Editing a minibinder against an HD domain-containing protein

The target is an HD domain-containing protein, with this sequence: MAGYLARTRQDPRAETAFHLAAEWSPGQTTDGVDALSHAVNVANTLGRYTPDAPPQVVAACLLHAVPQWPMADEAVHELVEARCGVEARLLLEALRAERAVLTDPSGRGVEGHLRLLRTMPWLTHATLTFKIVTFRYLTGRTVPRRDDEPAGGPFSSPDSQVPYLRQLHALAVAVVPQMMGDAYARLLDQCLPVTAAAPSR

The starting binder has this sequence: SARLRRQERELVRLWQRFLRYGHDAPNLDGQDEAIAEIVQLVFRIAHILESDPDDEDHDRIDRFLDELERLVEDAIAAAEA

Computed backbone of the complex, before any changes:
């Protein structure tokens, strides 16, 4: 699938989003990976499971993949609307909203976000894509353990994101291609527990 | 056109208001259907806006925006109850 992003970038919406992501990414990383390389991995993973995803979805994914934008969020949303279209803006806003929901220790907003995932076109596909890429980084990572280093990552605490990630899988079964849901479930099982790469069923 | 940009701004306003205040409503059976209706209408309007709308399309969008506002405000009222 080395060609998926190249083909999709023939559409101006995806091409513009790629150039913005490339312009904004220097000096940033996601899970230890260069931010632009991560954005490319996300776009190609989306294409692997959902090759019919339209260019505005790719645009939203590329821009969401940049951890920090160089301007206020509303200015970015306005730029995306003008250059990538209103659908790209709507999807990008929903993708970013997940961050606020998952960083709130009260758990408020999780149920509402799951409703968006069930109903909004392409939101579940895009969300699973980001999780799949993260899971691949975590399962492929070999980190020498120091005695004073705590276990890290999103699965180091029993009360972390795991309940949400399981609810996401249950919801996704009805929405995404079976191969994508199966890949998500296998990778999630491989990340749980962090200290054992136990065979998952 | 000015009409197009006004309609886009109104759609975005209602979407952001819904995302901030409206989609956390209590999970009753009718509530899930109301949320789905809002999301479907938002994307229906967005699709027409991006498809080079003619005058009839713009009139339809105005009617859909009126309906969307009612649905969003009902969802917000339910979330605050």
């Amino acid at each position: 699938m080395a060609g998926y992003l190249a083909r999709t970038r023939q559409d101006p919406r995806a091409e513009t989003a790629f150039h913005l992501a490339a312009e904004w990414s220097p000096g940033q990383t996601t899970d230890g990976v260069d931010a632009l390389s991560h954005a490319v991995n996300v776009a190609n993973t989306l294409g692997r499971y959902t090759p019919d995803a339209p260019p505005q979805v790719v645009a939203a994914c590329l821009l969401h993949a940049v951890p920090q934008w160089p301007m206020a969020d509303e200015a970015v949303h306005e730029l995306v609307e003008a250059r990538c279209g209103v659908e790209a803006r709507l999807l990008l806003e929903a993708l970013r909203a997940e961050r606020a929901v998952l960083t709130d220790p009260s758990g408020r907003g999780v149920e509402g976000h799951l409703r968006l995932l069930r109903t909004m076109p392409w939101l579940t596909h895009a969300t699973l894509t980001f999780k799949i890429v993260t899971f691949r980084y975590l399962t492929g990572r070999t980190v020498p353990r120091r005695d004073d280093e705590p276990a890290g990552g999103p699965f180091s605490s029993p009360d972390s994101q795991v309940p949400y990630l399981r609810q996401l899988h249950a919801l996704a079964v009805a929405v995404v291609p079976q191969m994508m849901g199966d890949a998500y479930a296998r990778l999630l099982d491989q990340c749980l527990p962090v200290t054992a790469a136990a065979p998952s069923r | 056109s000015a009409r197009l940009r006004r309609q886009e701004r109104e759609l975005v306003r209602l979407w952001q208001r819904f995302l901030r205040y409206g989609h956390d409503a209590p999970n009753l059976d009718g509530q899930d259907e109301a949320i789905a209706e809002i999301v479907q209408l938002v994307f229906r309007i967005a699709h027409i806006l991006e498809s080079d709308p003619d005058d009839e399309d713009h009139d339809r969008i105005d009617r859909f925006l009126d309906e969307l506002e009612r649905l969003v405000e009902d969802a917000i009222a339910a979330a605050e109850a």

All structures and binding effects described here are predicted by computation, and none is an experimental measurement.

Step 1. The edit is L19I, in the binder's first helix, where L19 rests against the target's L116. Would L19I be a step backward for this binder? Prediction: no, more like standing still. I19 meets L116 just as the leucine does. The two side chains are equally large and similarly hydrophobic, so moving the branch point seems to matter little. The starting design remains the parent, the best design so far and the one that receives the next edit.

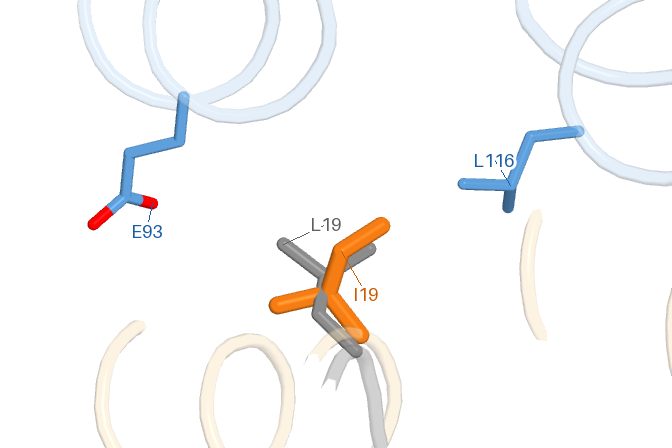
L19I near the target's E93 and L116, with the old side chain in gray, the new one in orange and target residues in blue. Here and below, any dashes link polar atoms that lie close in one sampled model; the discussion ignores those that don't recur across predictions.

Step 2. E8L also falls in the first helix, where the binder's E8 lies close to the target's E81, another negative charge. Would E8L leave the binder holding the target any differently from the parent? Prediction: yes, far more strongly. L8 settles against the target's V86, and the edit probably helps both by removing repulsion and by adding a hydrophobic contact. Farther along the helix, W15 gains a hydrogen bond to the backbone of the target's L90, W15 and L19 come to lean on its E93, and F18 and L19 ease away from its L116. E8L is carried forward in the new parent.

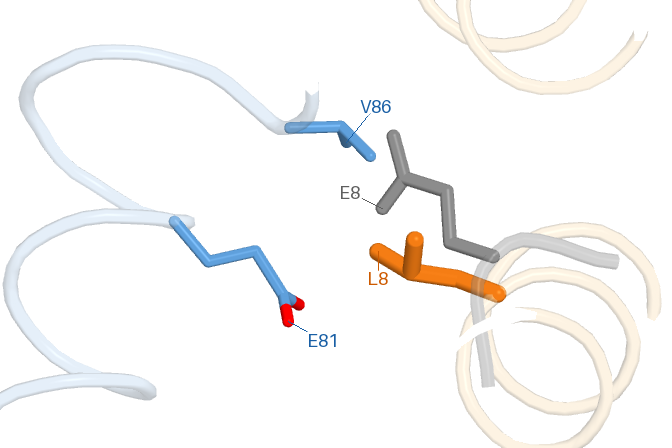
E8L beside the target's E81 and V86.

Step 3. L19G removes the side chain that now lies against the target's E93. After L19G, how well does this binder bind? Prediction: probably far less well than before. G19 has no lasting contact with the target. The binder's W15 also loses its hydrogen bond to the target's L90 and its packing against E93, and A36 parts from the target's T119. Glycine likely leaves a gap and makes the helix less stable, whereas isoleucine preserves the bulk. The parent keeps L19.

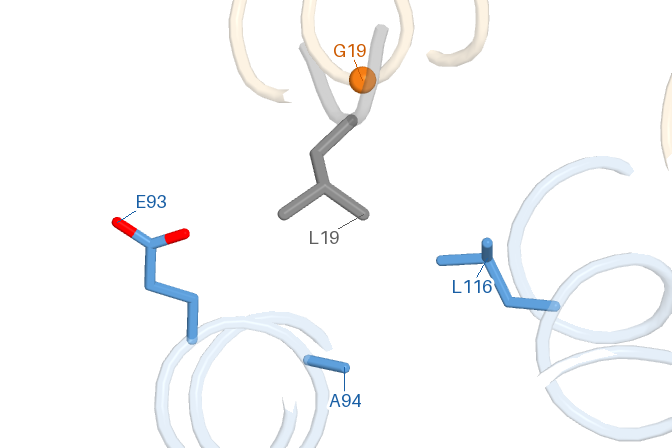
L19G with the target's E93, A94 and L116.

Step 4. W15K replaces a first-helix tryptophan that nestles among the target's L90, E93 and M120 and hydrogen-bonds to the L90 backbone. What is your view: does W15K make the binder stick better? Prediction: no, it makes binding much worse. The model cannot place this variant on the target reliably, so there are no new contacts to read. Lysine might look like a partner for E93, but a flexible, charged chain is presumably a poor substitute for a broad ring between leucine and methionine. W15 stays.

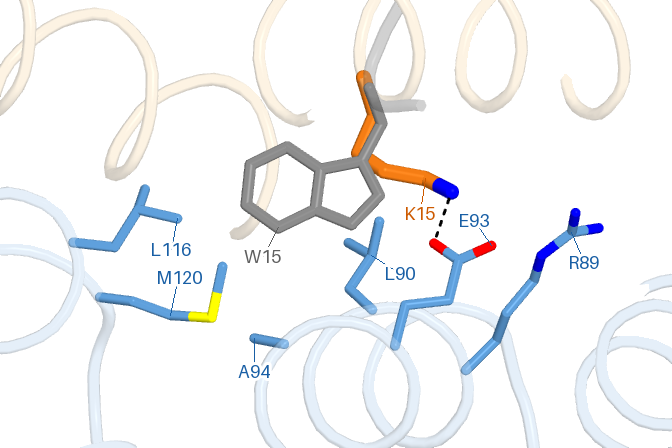
W15K among the target's R89, L90, E93, L116 and M120.

Step 5. A25G sits in the loop between the binder's first two helices, where A25 only grazes the target's R108. Would A25G set this binder back? Prediction: yes, binding worsens. G25 grazes R108 in the same way, so the contacts do not explain the loss. One possibility is that glycine loosens the loop, making it costlier to hold in its bound shape. The parent is unchanged.

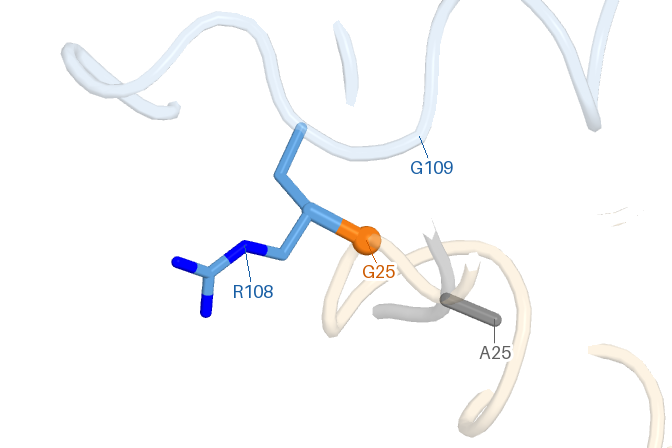
A25G near the target's R108 and G109.

Step 6. In the same loop, L28F changes a leucine that lies against the target's R115. Would the binder grip the target any differently with L28F? Prediction: yes, much more weakly. No dependable bound arrangement emerges. Aromatic rings often stack well on arginine, but they need room and a suitable angle, and this site may offer neither. L28 is retained.

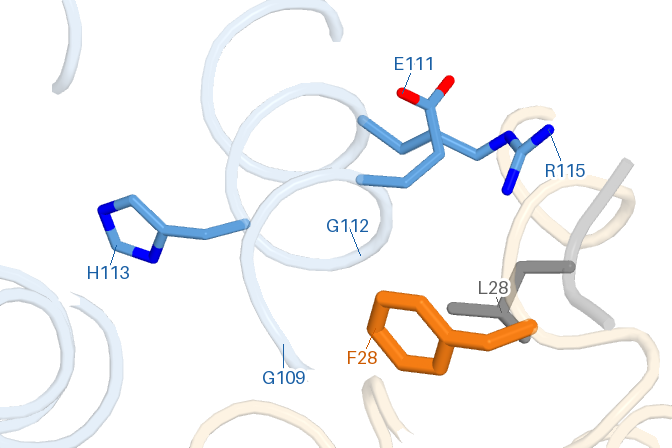
L28F, with the variant laid onto the parent's pose, near the target's E111, G112 and R115.

Step 7. F18R returns to the first helix, where F18 just brushes the target's L116. How well does the binder bind after F18R? Prediction: probably much less well than before. Its position on the target becomes uncertain, and the faint original contact hardly accounts for that. The phenylalanine may support the binder's own fold, or a positive charge may be unwelcome beside L116. The parent keeps F18.

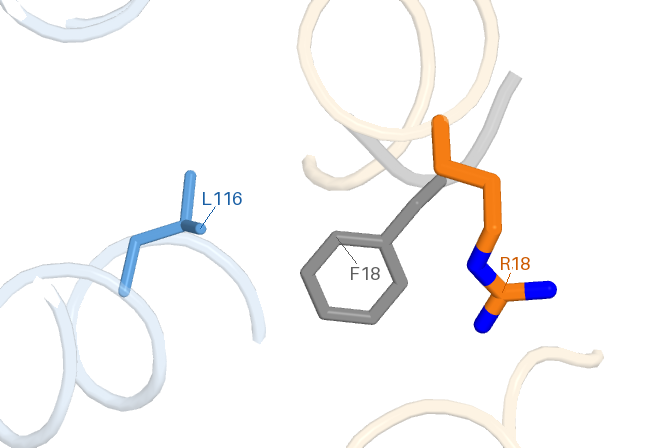
F18R beside the target's L116.

Step 8. L28Y puts a tyrosine in place of the loop leucine that rests on the target's R115. Do you expect L28Y to make the binder stick better? Prediction: no, binding becomes far worse. Again the model finds no convincing way to dock the binder. Tyrosine's hydroxyl does not rescue the ring, and the shared result with phenylalanine suggests that this position suits a smaller, aliphatic side chain. L28 remains.

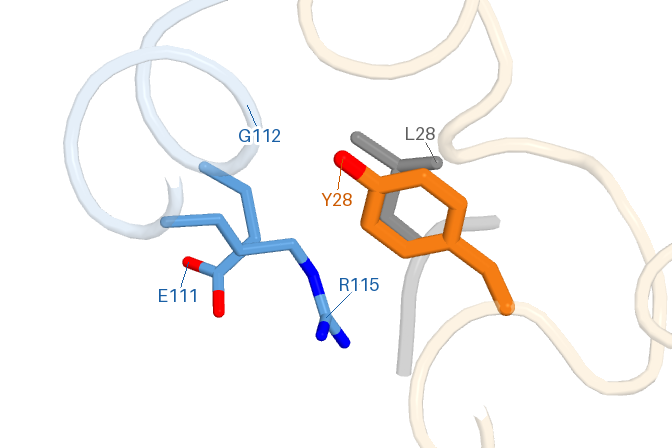
L28Y near the target's E111, G112 and R115.

Step 9. R9I alters a first-helix arginine that has no consistent contact with the target. Would R9I be a step backward? Prediction: yes, binding worsens greatly. I9 does reach the target's R89, while the binder's F43 loses touch with the target's L90. That exchange does not readily explain so large a drop. Arginine may help by favoring the helix, or through longer-range attraction to the target's acidic residues. A new contact is thus no guarantee of a gain, and R9 stays.

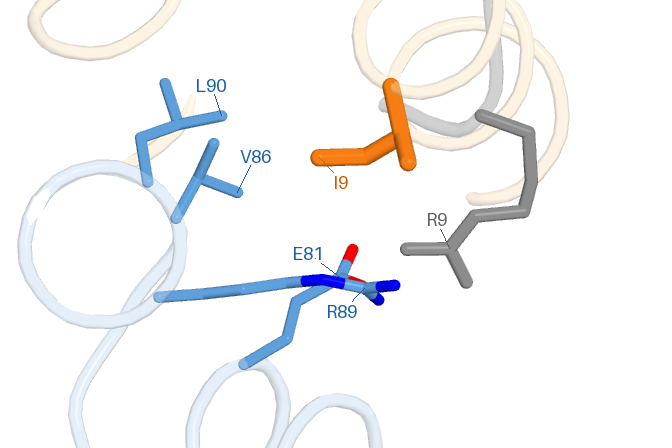
R9I, with the old binder laid onto the new pose, near the target's E81, V86, R89 and L90.

Step 10. A36V lies in the binder's second helix, where A36 sits against the target's T119. Would A36V leave binding any different from the parent's? Prediction: yes, it becomes weaker. V36 still touches T119 and gains no new partner, so the contacts give no clear cause. Valine may crowd a spot that fits a methyl group, and it favors helices less than alanine does. The parent keeps A36.

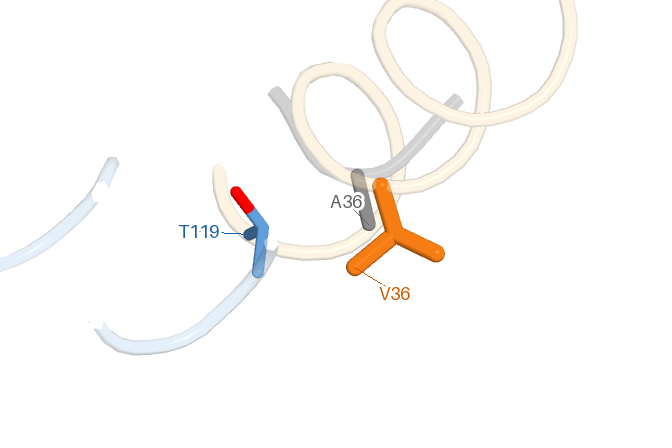
A36V beside the target's T119.

Step 11. L8W enlarges the first-helix leucine that meets the target's V86. After L8W, how well does this binder bind? Prediction: probably far less well than before. W8 touches the target's E81 as well as V86, so the loss is not for want of contact. Taken with the result for glutamate, this suggests a site that suits an uncharged side chain of moderate size, with the large ring perhaps fitting awkwardly. L8 is retained.

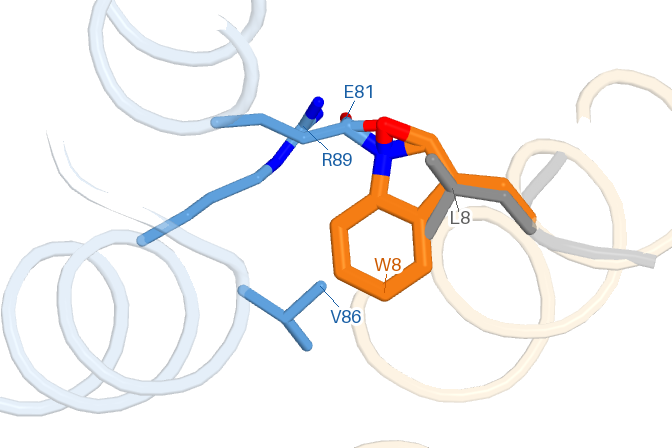
L8W with the target's E81, V86 and R89.

Step 12. L19D swaps the leucine lying along the target's E93 for an aspartate. In your judgment, does L19D help the binder stick? Prediction: no, it makes binding much worse. D19 only skims the target's L116. The binder's W15 loses its hydrogen bond to the target's L90 and its packing against E93, and Q16 loses its bond to the target's E74, although L11 gains a contact with the target's V86. Aspartate probably repels E93 and, like glycine, lacks the hydrophobic bulk that leucine and isoleucine share. L19 stays.

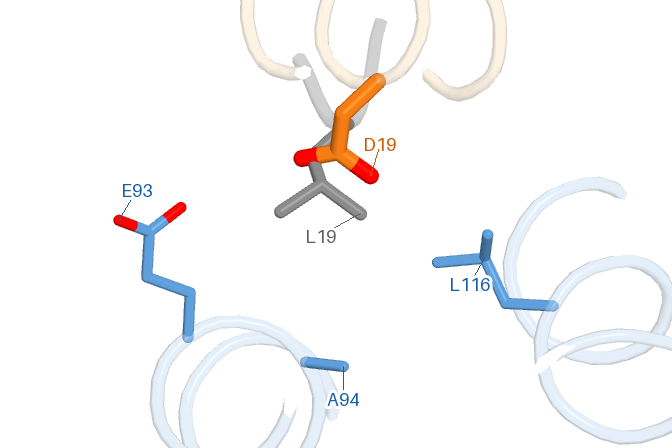
L19D near the target's E93, A94 and L116.

Step 13. Q16N shortens a first-helix glutamine that hydrogen-bonds to the target's E74 and E93 and also rests against E93. Would Q16N be a step backward for this binder? Prediction: no, it more or less stands still. N16 makes only glancing contact with the target's R89 and E93, while the binder's W15 trades its packing against E93 for a hydrogen bond to it. That may partly compensate, and the glutamine's own bonds appear dispensable when a polar amide remains. With no clear gain, the parent keeps Q16.

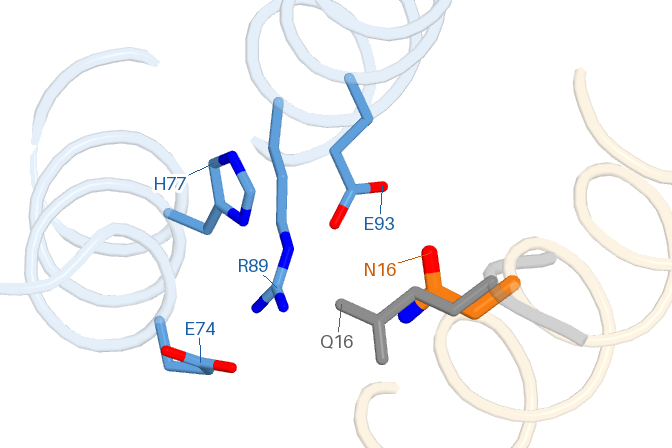
Q16N among the target's E74, H77, R89 and E93.

Step 14. A46V is in the second helix, where A46 barely reaches the target's V86, E87 and L90. Would A46V leave the binder holding on any differently from the parent? Prediction: yes, more strongly. V46 fits against V86 and E87, likely filling space that alanine leaves open. Elsewhere the binder's L28 gains the target's E111, while its A36, F43 and E50 lose contact with the target's T119, L90 and G85, respectively. The substitution that hurts at position 36 helps here, plausibly because there is a gap to fill. A46V joins E8L in the new parent.

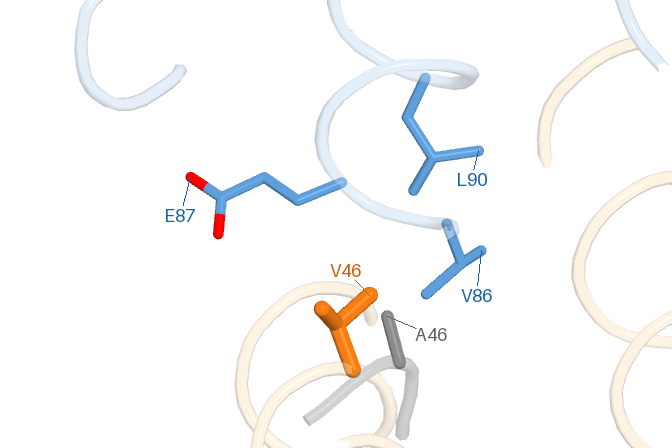
A46V beside the target's V86, E87 and L90.

Step 15. Q16M replaces the glutamine that hydrogen-bonds to the target's E74 and E93. After Q16M, how well does this binder bind? Prediction: probably far less well than before. The model no longer settles on a trustworthy complex. Since asparagine gives up the same bonds at little cost, their loss alone is an unlikely explanation. More plausibly, a nonpolar side chain is ill suited to these charged surroundings. Q16 stays.

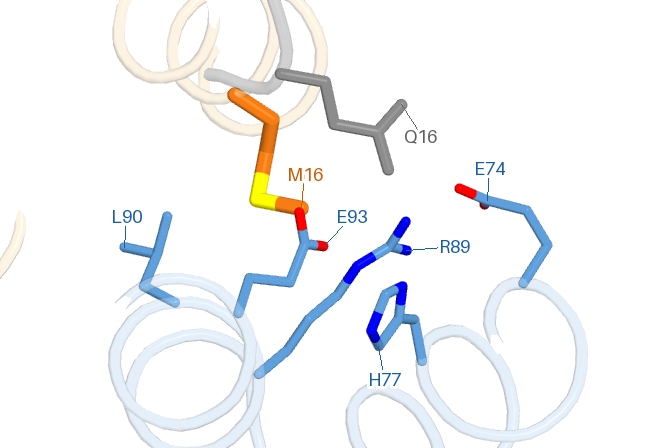
Q16M among the target's E74, H77, R89, L90 and E93.

The best design overall carries E8L and A46V. It is predicted to bind far better than the starting design, and its interface is modelled with confidence. Its sequence is: SARLRRQLRELVRLWQRFLRYGHDAPNLDGQDEAIAEIVQLVFRIVHILESDPDDEDHDRIDRFLDELERLVEDAIAAAEA

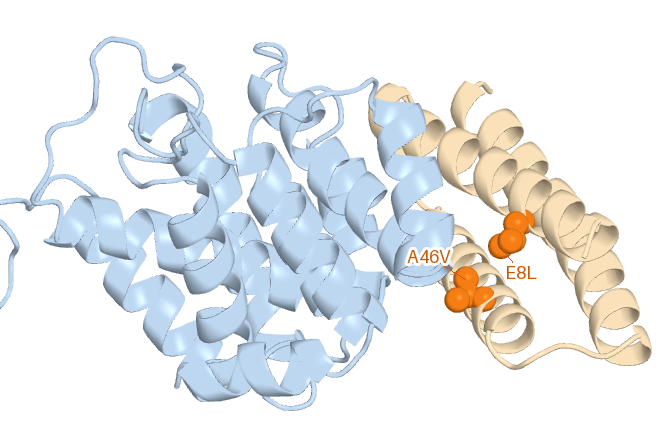
The whole final complex, with the target in pale blue, the binder in pale orange and the side chains that differ from the start as orange spheres.

What, then, does this target want from a binder? The predictions favor medium-sized hydrophobic side chains around the target's V86, supplied by the binder's L8 and V46. They favor W15 against the target's L90, E93 and M120, with a leucine or similar residue at binder position 19 and a polar amide at position 16, facing the target's glutamates. In the loop, they favor leucine at position 28, against the target's E111 and R115.

The modelled interface also relies on residues that no edit tests. The binder's D32 forms a salt bridge with the target's R115, and I35 lies against that same arginine. V39 and F43 cover the target's M120 and its neighbors, V12 meets its R89, and H23 and D24 engage its R108.

The predictions argue against acidic residues at binder positions 8 and 19, large rings at 8 and 28, lysine at 15, methionine at 16, valine at 36 and glycine at 19 or 25. They also favor keeping R9, F18 and A25, whose replacement weakens predicted binding even though they make little or no contact with the target.